# Editing a minibinder against the phosphatase PhoE

A loop tryptophan is the landmark of this site on PhoE, a bacterial broad specificity phosphatase. Around it lie other greasy side chains, with arginines and acidic residues elsewhere on the surface. The structures here are computed, and each effect on binding is a model's prediction, untested at the bench.

Target sequence: MTWCAYLTHPEVLIDQDVPVPEWGLSETGRERATKATFLPFAKDIRQVISSAERKALETAQVFAGRLGVFQRALPFLHENDRSATGFLPPEEFEQTADLFFAEPHTSARGWERAIDAQDRIVNGVKSALRHIPEADPVLFVGHGAVGTLLMCHLMATPISRHHDQRRGGSWYRFEKSWLMTQAGRNLAWTDL

Starting 64-residue binder: MEELIKKLIKEVEEKGSVKFKFNEPNAKGEIVKEKDTTDDYTAYKILIKDGDFDYFQVIWVKKQ

Computed backbone of the complex, before any changes:
């Protein structure tokens, strides 16, 4: 029927005195989000929906504020849960993320399985749309890993890290009907 | 660019990676220089863990 966009939050302000969940957008991230509100697709958005994480809320607020539309937060749109591990050095983190995507039915080091995270984000987006006029274009604001998992579903392809974004602050557009169909499609992240 | 990130990038350019800490003992981070993404930009990965919460970010910084 009509379309959605999925957009990941850009750069956050890293603050040594504030817990990670409370970080909002950095000045750079806010500038990139603000610039994105001038993209051709943005003027048609009628609904803005985000995860409940502070960084996604602030990104959504930039769009909703400029467009004069309301925003809503849905907690189940959160990033994949990696809480099972402590700090991992970069090489070890990347190996774990590779396994997460490569073996979607396996819990990589106790992380949420990619297949479970995919099911959660797909059903979360469907549930959000259930109460929105079919003709209203919707902006979803969220996170890279679940955003890539959603993309794989929309393209009807196996879960793969090959489809990951290059950096935070990226987006793609899709038709609402693609959530329910099984046809192959091409999607790619666009940098903000 | 935030002053913390500027300081960390300077150090990363000398060392390849830099570990950093937050208010003791709650959070740890590491920043790593990655390959150039274009002729004009260098990518850096930032990994942070704060108890059960984590953050991962790739930033692009214009070359000088």
């Amino acid at each position: 029927m009509t379309w959605c966009a999925y957009l990941t939050h850009p750069e956050v302000l890293i603050d040594q005195d504030v817990p990670v969940p409370e970080w909002g957008l950095s000045e750079t991230g806010r500038e990139r989000a603000t610039k994105a509100t001038f993209l051709p697709f943005a003027k048609d958005i009628r609904q803005v929906i985000s995860s409940a994480e502070r960084k996604a809320l602030e990104t959504a607020q930039v769009f909703a504020g400029r467009l004069g539309v309301f925003q809503r937060a849905l907690p189940f749109l959160h990033e994949n849960d990696r809480s099972a591990t402590g700090f991992l050095p970069p090489e070890e983190f990347e190996q774990t993320a590779d396994l997460f995507f490569a073996e979607p039915h396996t819990s990589a080091r106790g992380w949420e399985r990619a297949i479970d995270a995919q099911d959660r984000i797909v059903n979360g987006v469907k549930s959000a749309l259930r109460h929105i006029p079919e003709a209203d274009p919707v902006l979803f604001v969220g996170h890279g890993a679940v955003g890539t998992l959603l993309m794989c579903h929309l393209m009807a392809t196996p879960i793969s890290r090959h489809h990951d974004q290059r950096r935070g602050g990226s987006w793609y557009r899709f038709e609402k009907s693609w959530l329910m169909t099984q046809a192959g499609r091409n999607l790619a992240w666009t940098d903000l | 660019m935030e002053e913390l990130i500027k300081k960390l990038i300077k150090e990363v350019e000398e060392k390849g990676s830099v570990k950093f800490k937050f208010n003791e003992p709650n959070a740890k981070g590491e920043i790593v220089k990655e390959k150039d993404t274009t002729d004009d930009y260098t990518a850096y990965k930032i990994l942070i863990k704060d108890g059960d919460f984590d953050y991962f970010q790739v930033i692009w910084v214009k070359k000088q």

Each mutant is built on, and compared with, the incumbent, meaning the best design so far. Edits are always to the binder, and target residues are marked as PhoE's.

## F53M and D54N

F53M with D54N gives much higher predicted affinity. In its loop, F53 rests on PhoE's P21, while the flexible methionine reaches both V20 and P21. At the start of strand 4, N54 gives up the aspartate's salt bridge to PhoE's R82, but makes a backbone hydrogen bond to that arginine and another bond to PhoE's T85. The binder's F56 also settles against it.

Wider packing and neutral hydrogen bonds may outweigh an exposed ion pair, though neither edit can be credited alone. Both are carried forward.

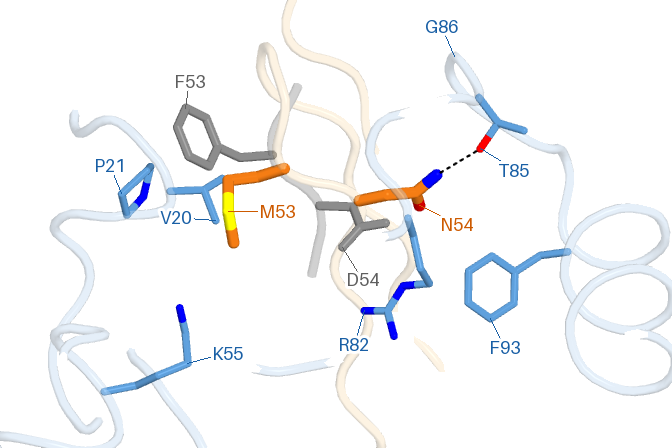
F53M and D54N near PhoE's V20, P21, R82 and T85, with old side chains gray, new ones orange and target residues blue. In every panel, a dashed line is a polar contact in that particular model; the description keeps to bonds found in a majority of the models.

## Y55L

Predicted affinity is lower with Y55L. The strand 4 tyrosine lies against PhoE's H9, V12 and K55. Leucine picks up the target's I14 and W23 but loses H9, and the binder's N54 drops its hydrogen bonds to PhoE's R82 and T85. This partly polar pocket seems to want more than grease, so tyrosine stays.

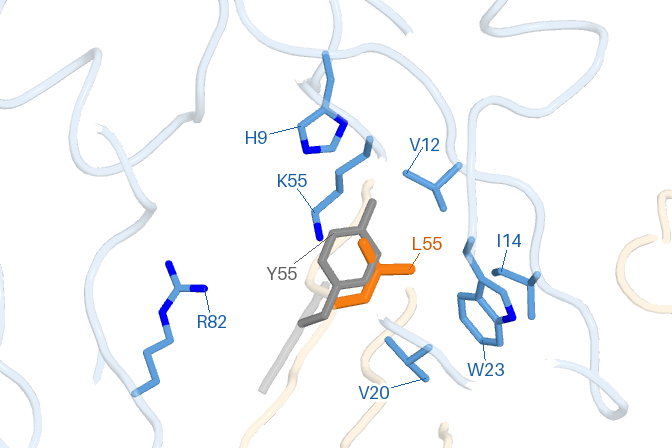
Y55L among PhoE's H9, V12, I14, W23 and K55.

## E2A and F56Y

Combining E2A and F56Y makes predicted affinity much lower, and no reliable complex emerges. In the incumbent, E2 near the N-terminus leans on PhoE's L13, and F56 on strand 4 packs against PhoE's R82 and F93. Alanine shortens the first side chain, while tyrosine adds a hydroxyl that may be awkward to bury. Either could be responsible, and neither is kept.

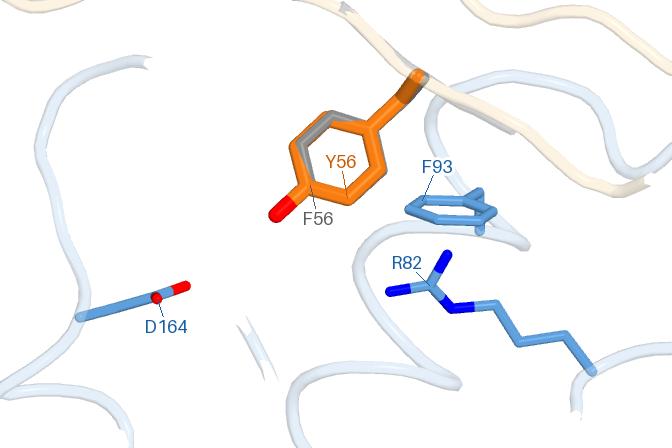
F56Y beside PhoE's R82 and F93.

## K45R and Y55W

The K45R, Y55W mutant is rejected with far lower predicted affinity. K45 on strand 3 forms a salt bridge with PhoE's E94, close to the like charge of PhoE's R161. Arginine keeps that charge in a bulkier group, and tryptophan may overfill the tyrosine's pocket. The model cannot place this mutant dependably, so both ideas are guesses.

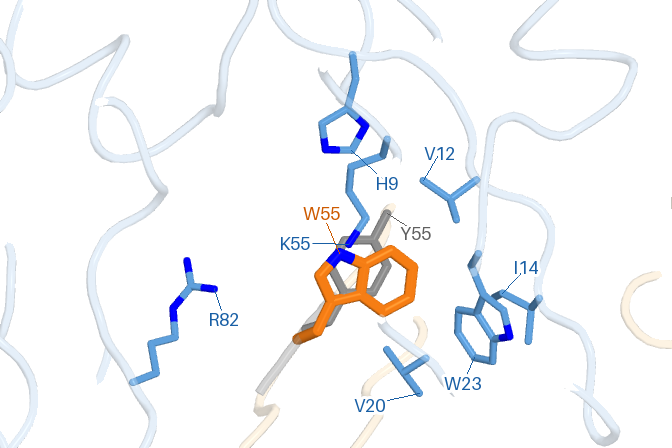
Y55W among PhoE's H9, V12, W23 and K55.

## V32M and K49Y

With V32M and K49Y, predicted affinity is much lower. On strand 2, methionine touches PhoE's P90 just as valine does. On strand 3, tyrosine still covers PhoE's G86 and F87 but lacks the lysine's hydrogen bond to the target's T85 backbone.

Nearby, the binder's E30 leaves PhoE's F87, and its D50 loses a bond to PhoE's V20 backbone. The larger side chains may be shifting the binder, and the incumbent stands.

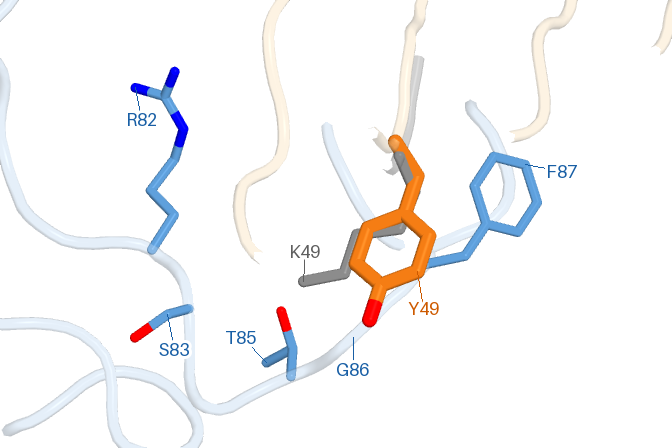
K49Y next to PhoE's T85, G86 and F87.

## F22L and K49D

Predicted affinity is higher for F22L plus K49D. The loop leucine keeps PhoE's Q16 and W23 while letting go of D15. Aspartate stays on PhoE's G86 and F87 without the lysine's bond to T85, so that bond is evidently dispensable.

The binder's N54 trades its hydrogen bond to PhoE's T85 for an additional one to R82, and the binder's N23 and Q57 gain packing on PhoE's Q16 and V12, respectively. Smaller side chains may let their neighbors seat better. The pair joins the incumbent, with the credit undivided.

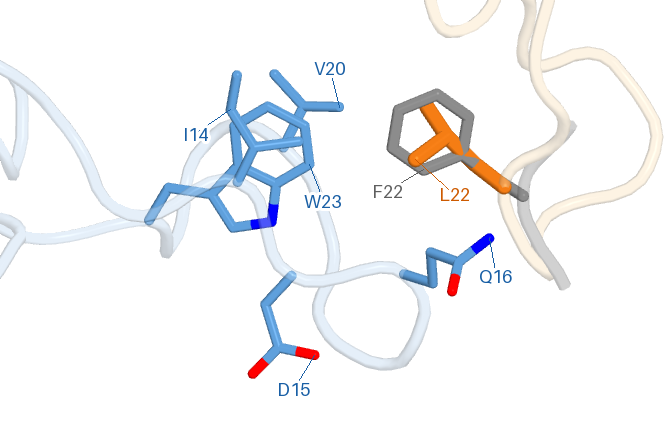
F22L near PhoE's D15, Q16 and W23.

## W60T

W60T alone leaves predicted affinity far lower and the binding mode unresolved. Toward the end of strand 4, the tryptophan packs against PhoE's R166, R167 and D191. A broad indole suits the flat faces and long stems of arginines, and threonine is probably too small to replace it. W60 is retained.

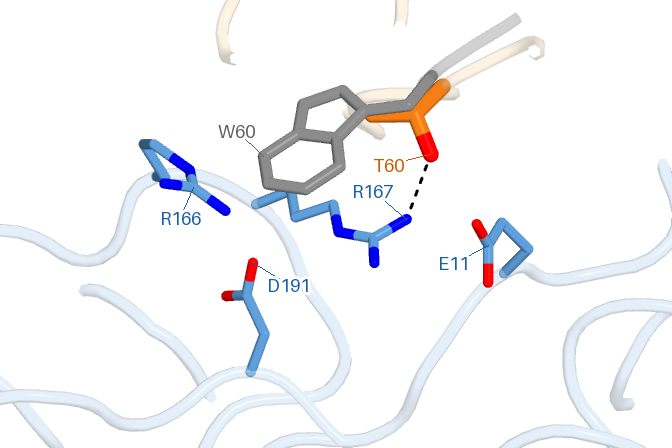
W60T facing PhoE's R166, R167 and D191.

## I46V and I48V

Trimming strand 3 with I46V and I48V yields much lower predicted affinity, without a trustworthy pose. Both isoleucines touch PhoE's I14, and I48 also reaches the target's V20 and W23. Each valine removes one carbon, which could loosen this hydrophobic patch, but the double mutant cannot show which loss matters. The incumbent is unchanged.

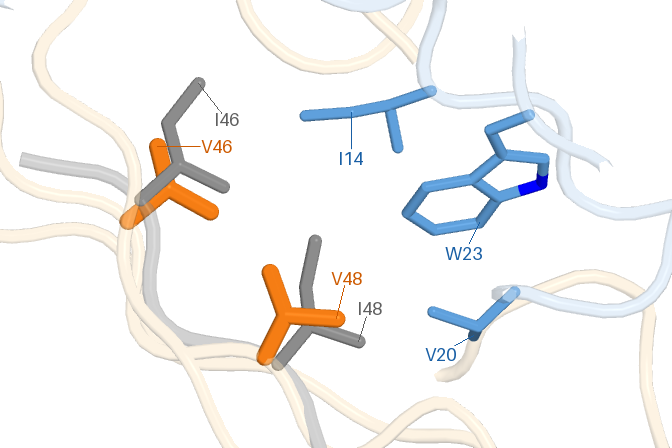
I46V and I48V, laid onto the earlier design's pose, near PhoE's I14, V20 and W23.

## D49I and V58A

For D49I with V58A, predicted affinity is again much lower. The model finds no convincing way to dock it. Isoleucine puts a branched, nonpolar group where aspartate meets PhoE's G86 and F87, and alanine cuts back the strand 4 valine that rests on PhoE's R167. Crowding or lost packing could explain the result, and both edits are dropped.

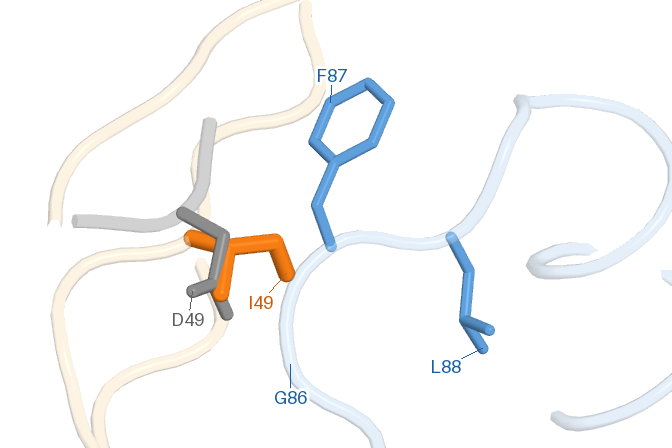
D49I beside PhoE's G86 and F87.

## E30V and L47V

E30V and L47V together come out far lower in predicted affinity, with uncertain placement. E30 on strand 2 lies across PhoE's F87 and P90, while L47 on strand 3 meets PhoE's P90 and F93. Valine suits strands well but may lack the reach to cover these rings. The longer residues stay.

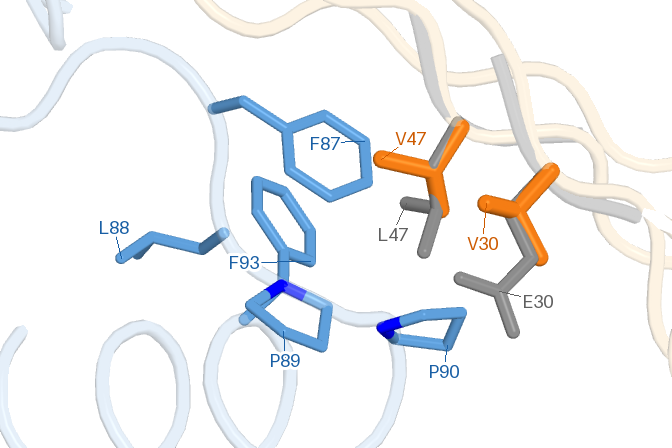
E30V and L47V near PhoE's F87, P90 and F93.

## E24Y and Y55E

Much lower predicted affinity follows from E24Y and Y55E. The new loop tyrosine adds PhoE's V18 to the existing P19 contact, and the new glutamate forms a salt bridge with PhoE's K55. However, as with Y55L, contact with PhoE's H9 disappears, along with the binder's N54 backbone bond to PhoE's R82. A charge pair may be poor compensation for the ring, although E24Y could also contribute. Neither edit survives.

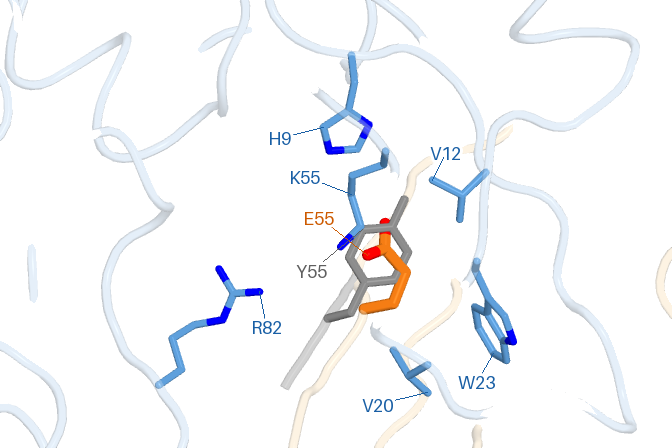
Y55E among PhoE's H9, V12, W23 and K55.

## E2V and L47R

Pairing E2V with L47R sends predicted affinity much lower and leaves no credible complex. Valine shortens the side chain beside PhoE's L13, and arginine brings a charge to the nonpolar surface of PhoE's P90 and F93. Burying that charge is a plausible cost, but it isn't tested separately. The mutant is set aside.

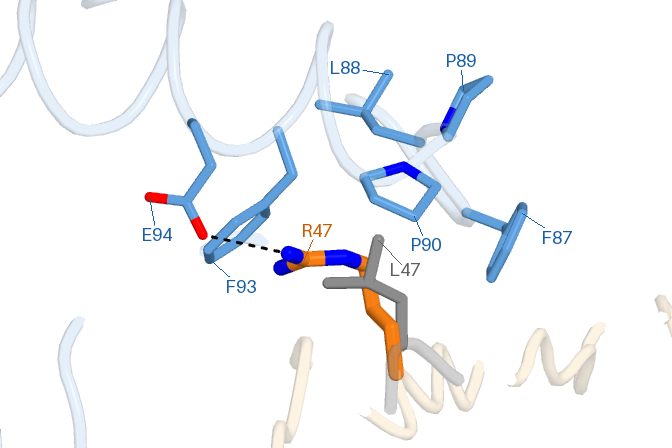
L47R near PhoE's P90, F93 and E94.

## I48V

On its own, I48V gives higher predicted affinity and becomes the incumbent. Valine releases PhoE's I14 but holds its V20 and W23. The binder's D50 regains a hydrogen bond to PhoE's V20 backbone, and the binder's D52 and Y55 now touch PhoE's P21 and V20, respectively.

One less carbon apparently lets this region nestle closer. It also points to I46V, alone or in combination, as the trouble in the earlier double mutant, perhaps because both valines retreat from PhoE's I14.

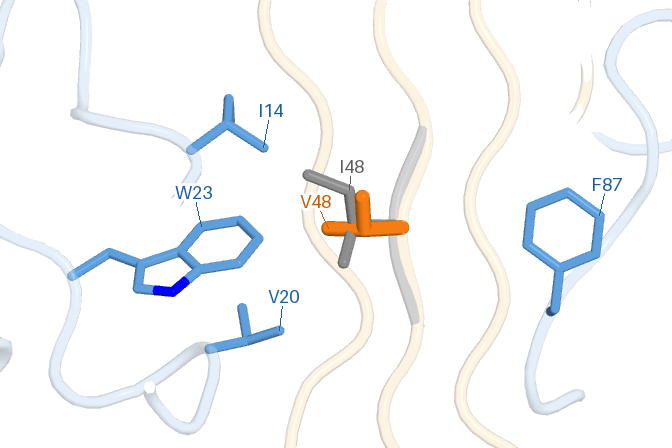
I48V against PhoE's I14, V20 and W23.

## E2K

Predicted affinity is far lower after E2K. The glutamate packs on PhoE's L13 and I14, whereas lysine abandons both for a salt bridge with PhoE's E27. Farther away, the binder's D50 and M53 lose their hold on PhoE's V20, and its D52 leaves PhoE's P21. The new ion pair may draw the binder out of position, so E2 remains.

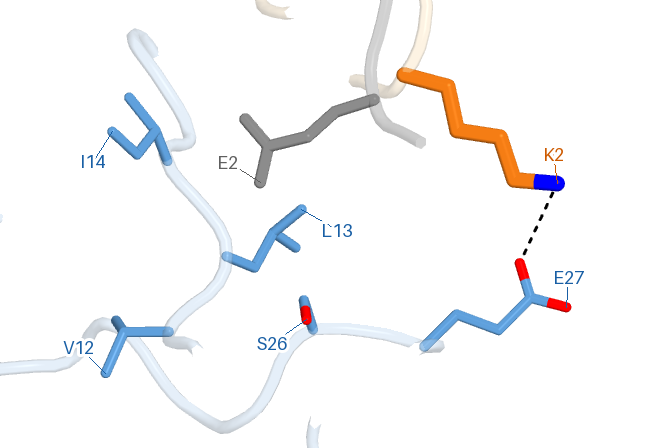
E2K near PhoE's L13, I14 and E27.

## E30D and T37I

E30D plus T37I has much lower predicted affinity, and its pose is unreliable. Aspartate keeps the charge but offers less length to lay over PhoE's F87 and P90. The loop residue T37 bonds to PhoE's R166 through backbone, which isoleucine could do too, so that contact offers no clear explanation. Neither edit is adopted.

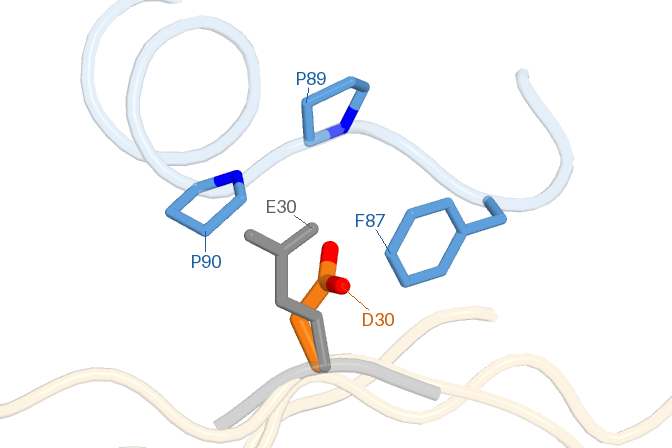
E30D, laid onto the earlier design's pose, beside PhoE's F87 and P90.

## K28M and E30L

K28M and E30L make predicted affinity far lower, with no settled binding mode. Both strand 2 residues touch PhoE's F87, and E30 also covers PhoE's P90. Nonpolar replacements look sensible on paper, but the originals may pack with their stems while their charged tips stay in water. The contacts can't confirm this, and the incumbent holds.

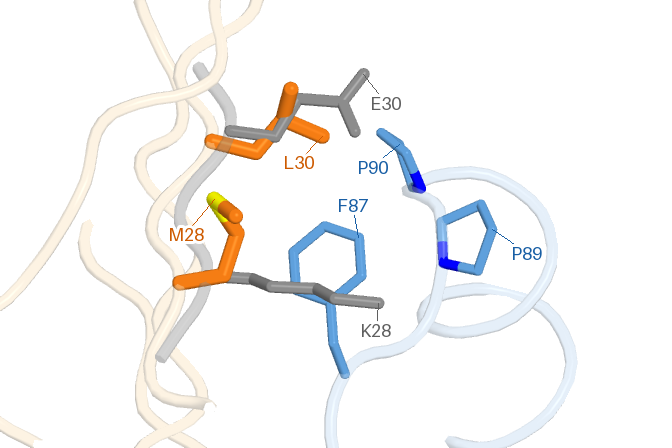
K28M and E30L near PhoE's F87, P89 and P90.

## What PhoE wants from a binder

The best design carries F22L, I48V, K49D, F53M and D54N. Its modelled interface is confident, and its predicted affinity is much higher than the starting design's.

Final sequence: MEELIKKLIKEVEEKGSVKFKLNEPNAKGEIVKEKDTTDDYTAYKILVDDGDMNYFQVIWVKKQ

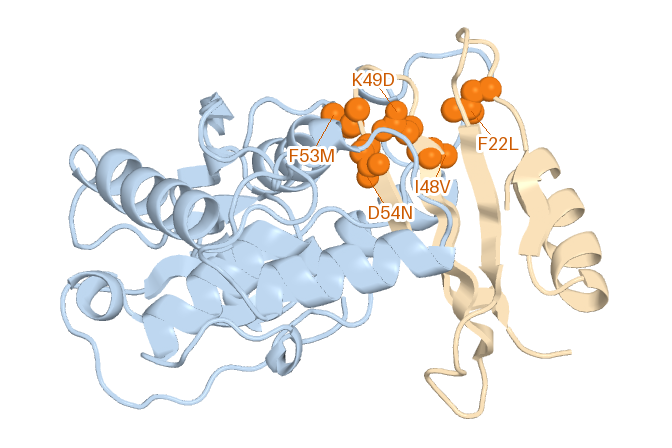
The final complex, with PhoE pale blue, the binder pale orange and side chains that differ from the start as orange spheres.

The predictions favor closely fitted nonpolar residues around PhoE's I14, V20, P21 and W23, supplied by the binder's L22, I46, V48 and M53. The clearest single-edit evidence supports valine at 48, tyrosine at 55 against PhoE's H9 and V12, tryptophan at 60 against PhoE's R166 and R167, and glutamate over lysine at 2.

Paired edits give weaker support to the binder's N54 hydrogen bonding with PhoE's R82, and to a compact D49. They also favor keeping the binder's E30, L47 and F56 along PhoE's F87, P90 and F93.

The predictions argue against shrinking W60, replacing Y55 or trimming both strand 3 isoleucines. Be wary, too, of trading packing for a salt bridge, since both mutants that gain one this way have much lower predicted affinity.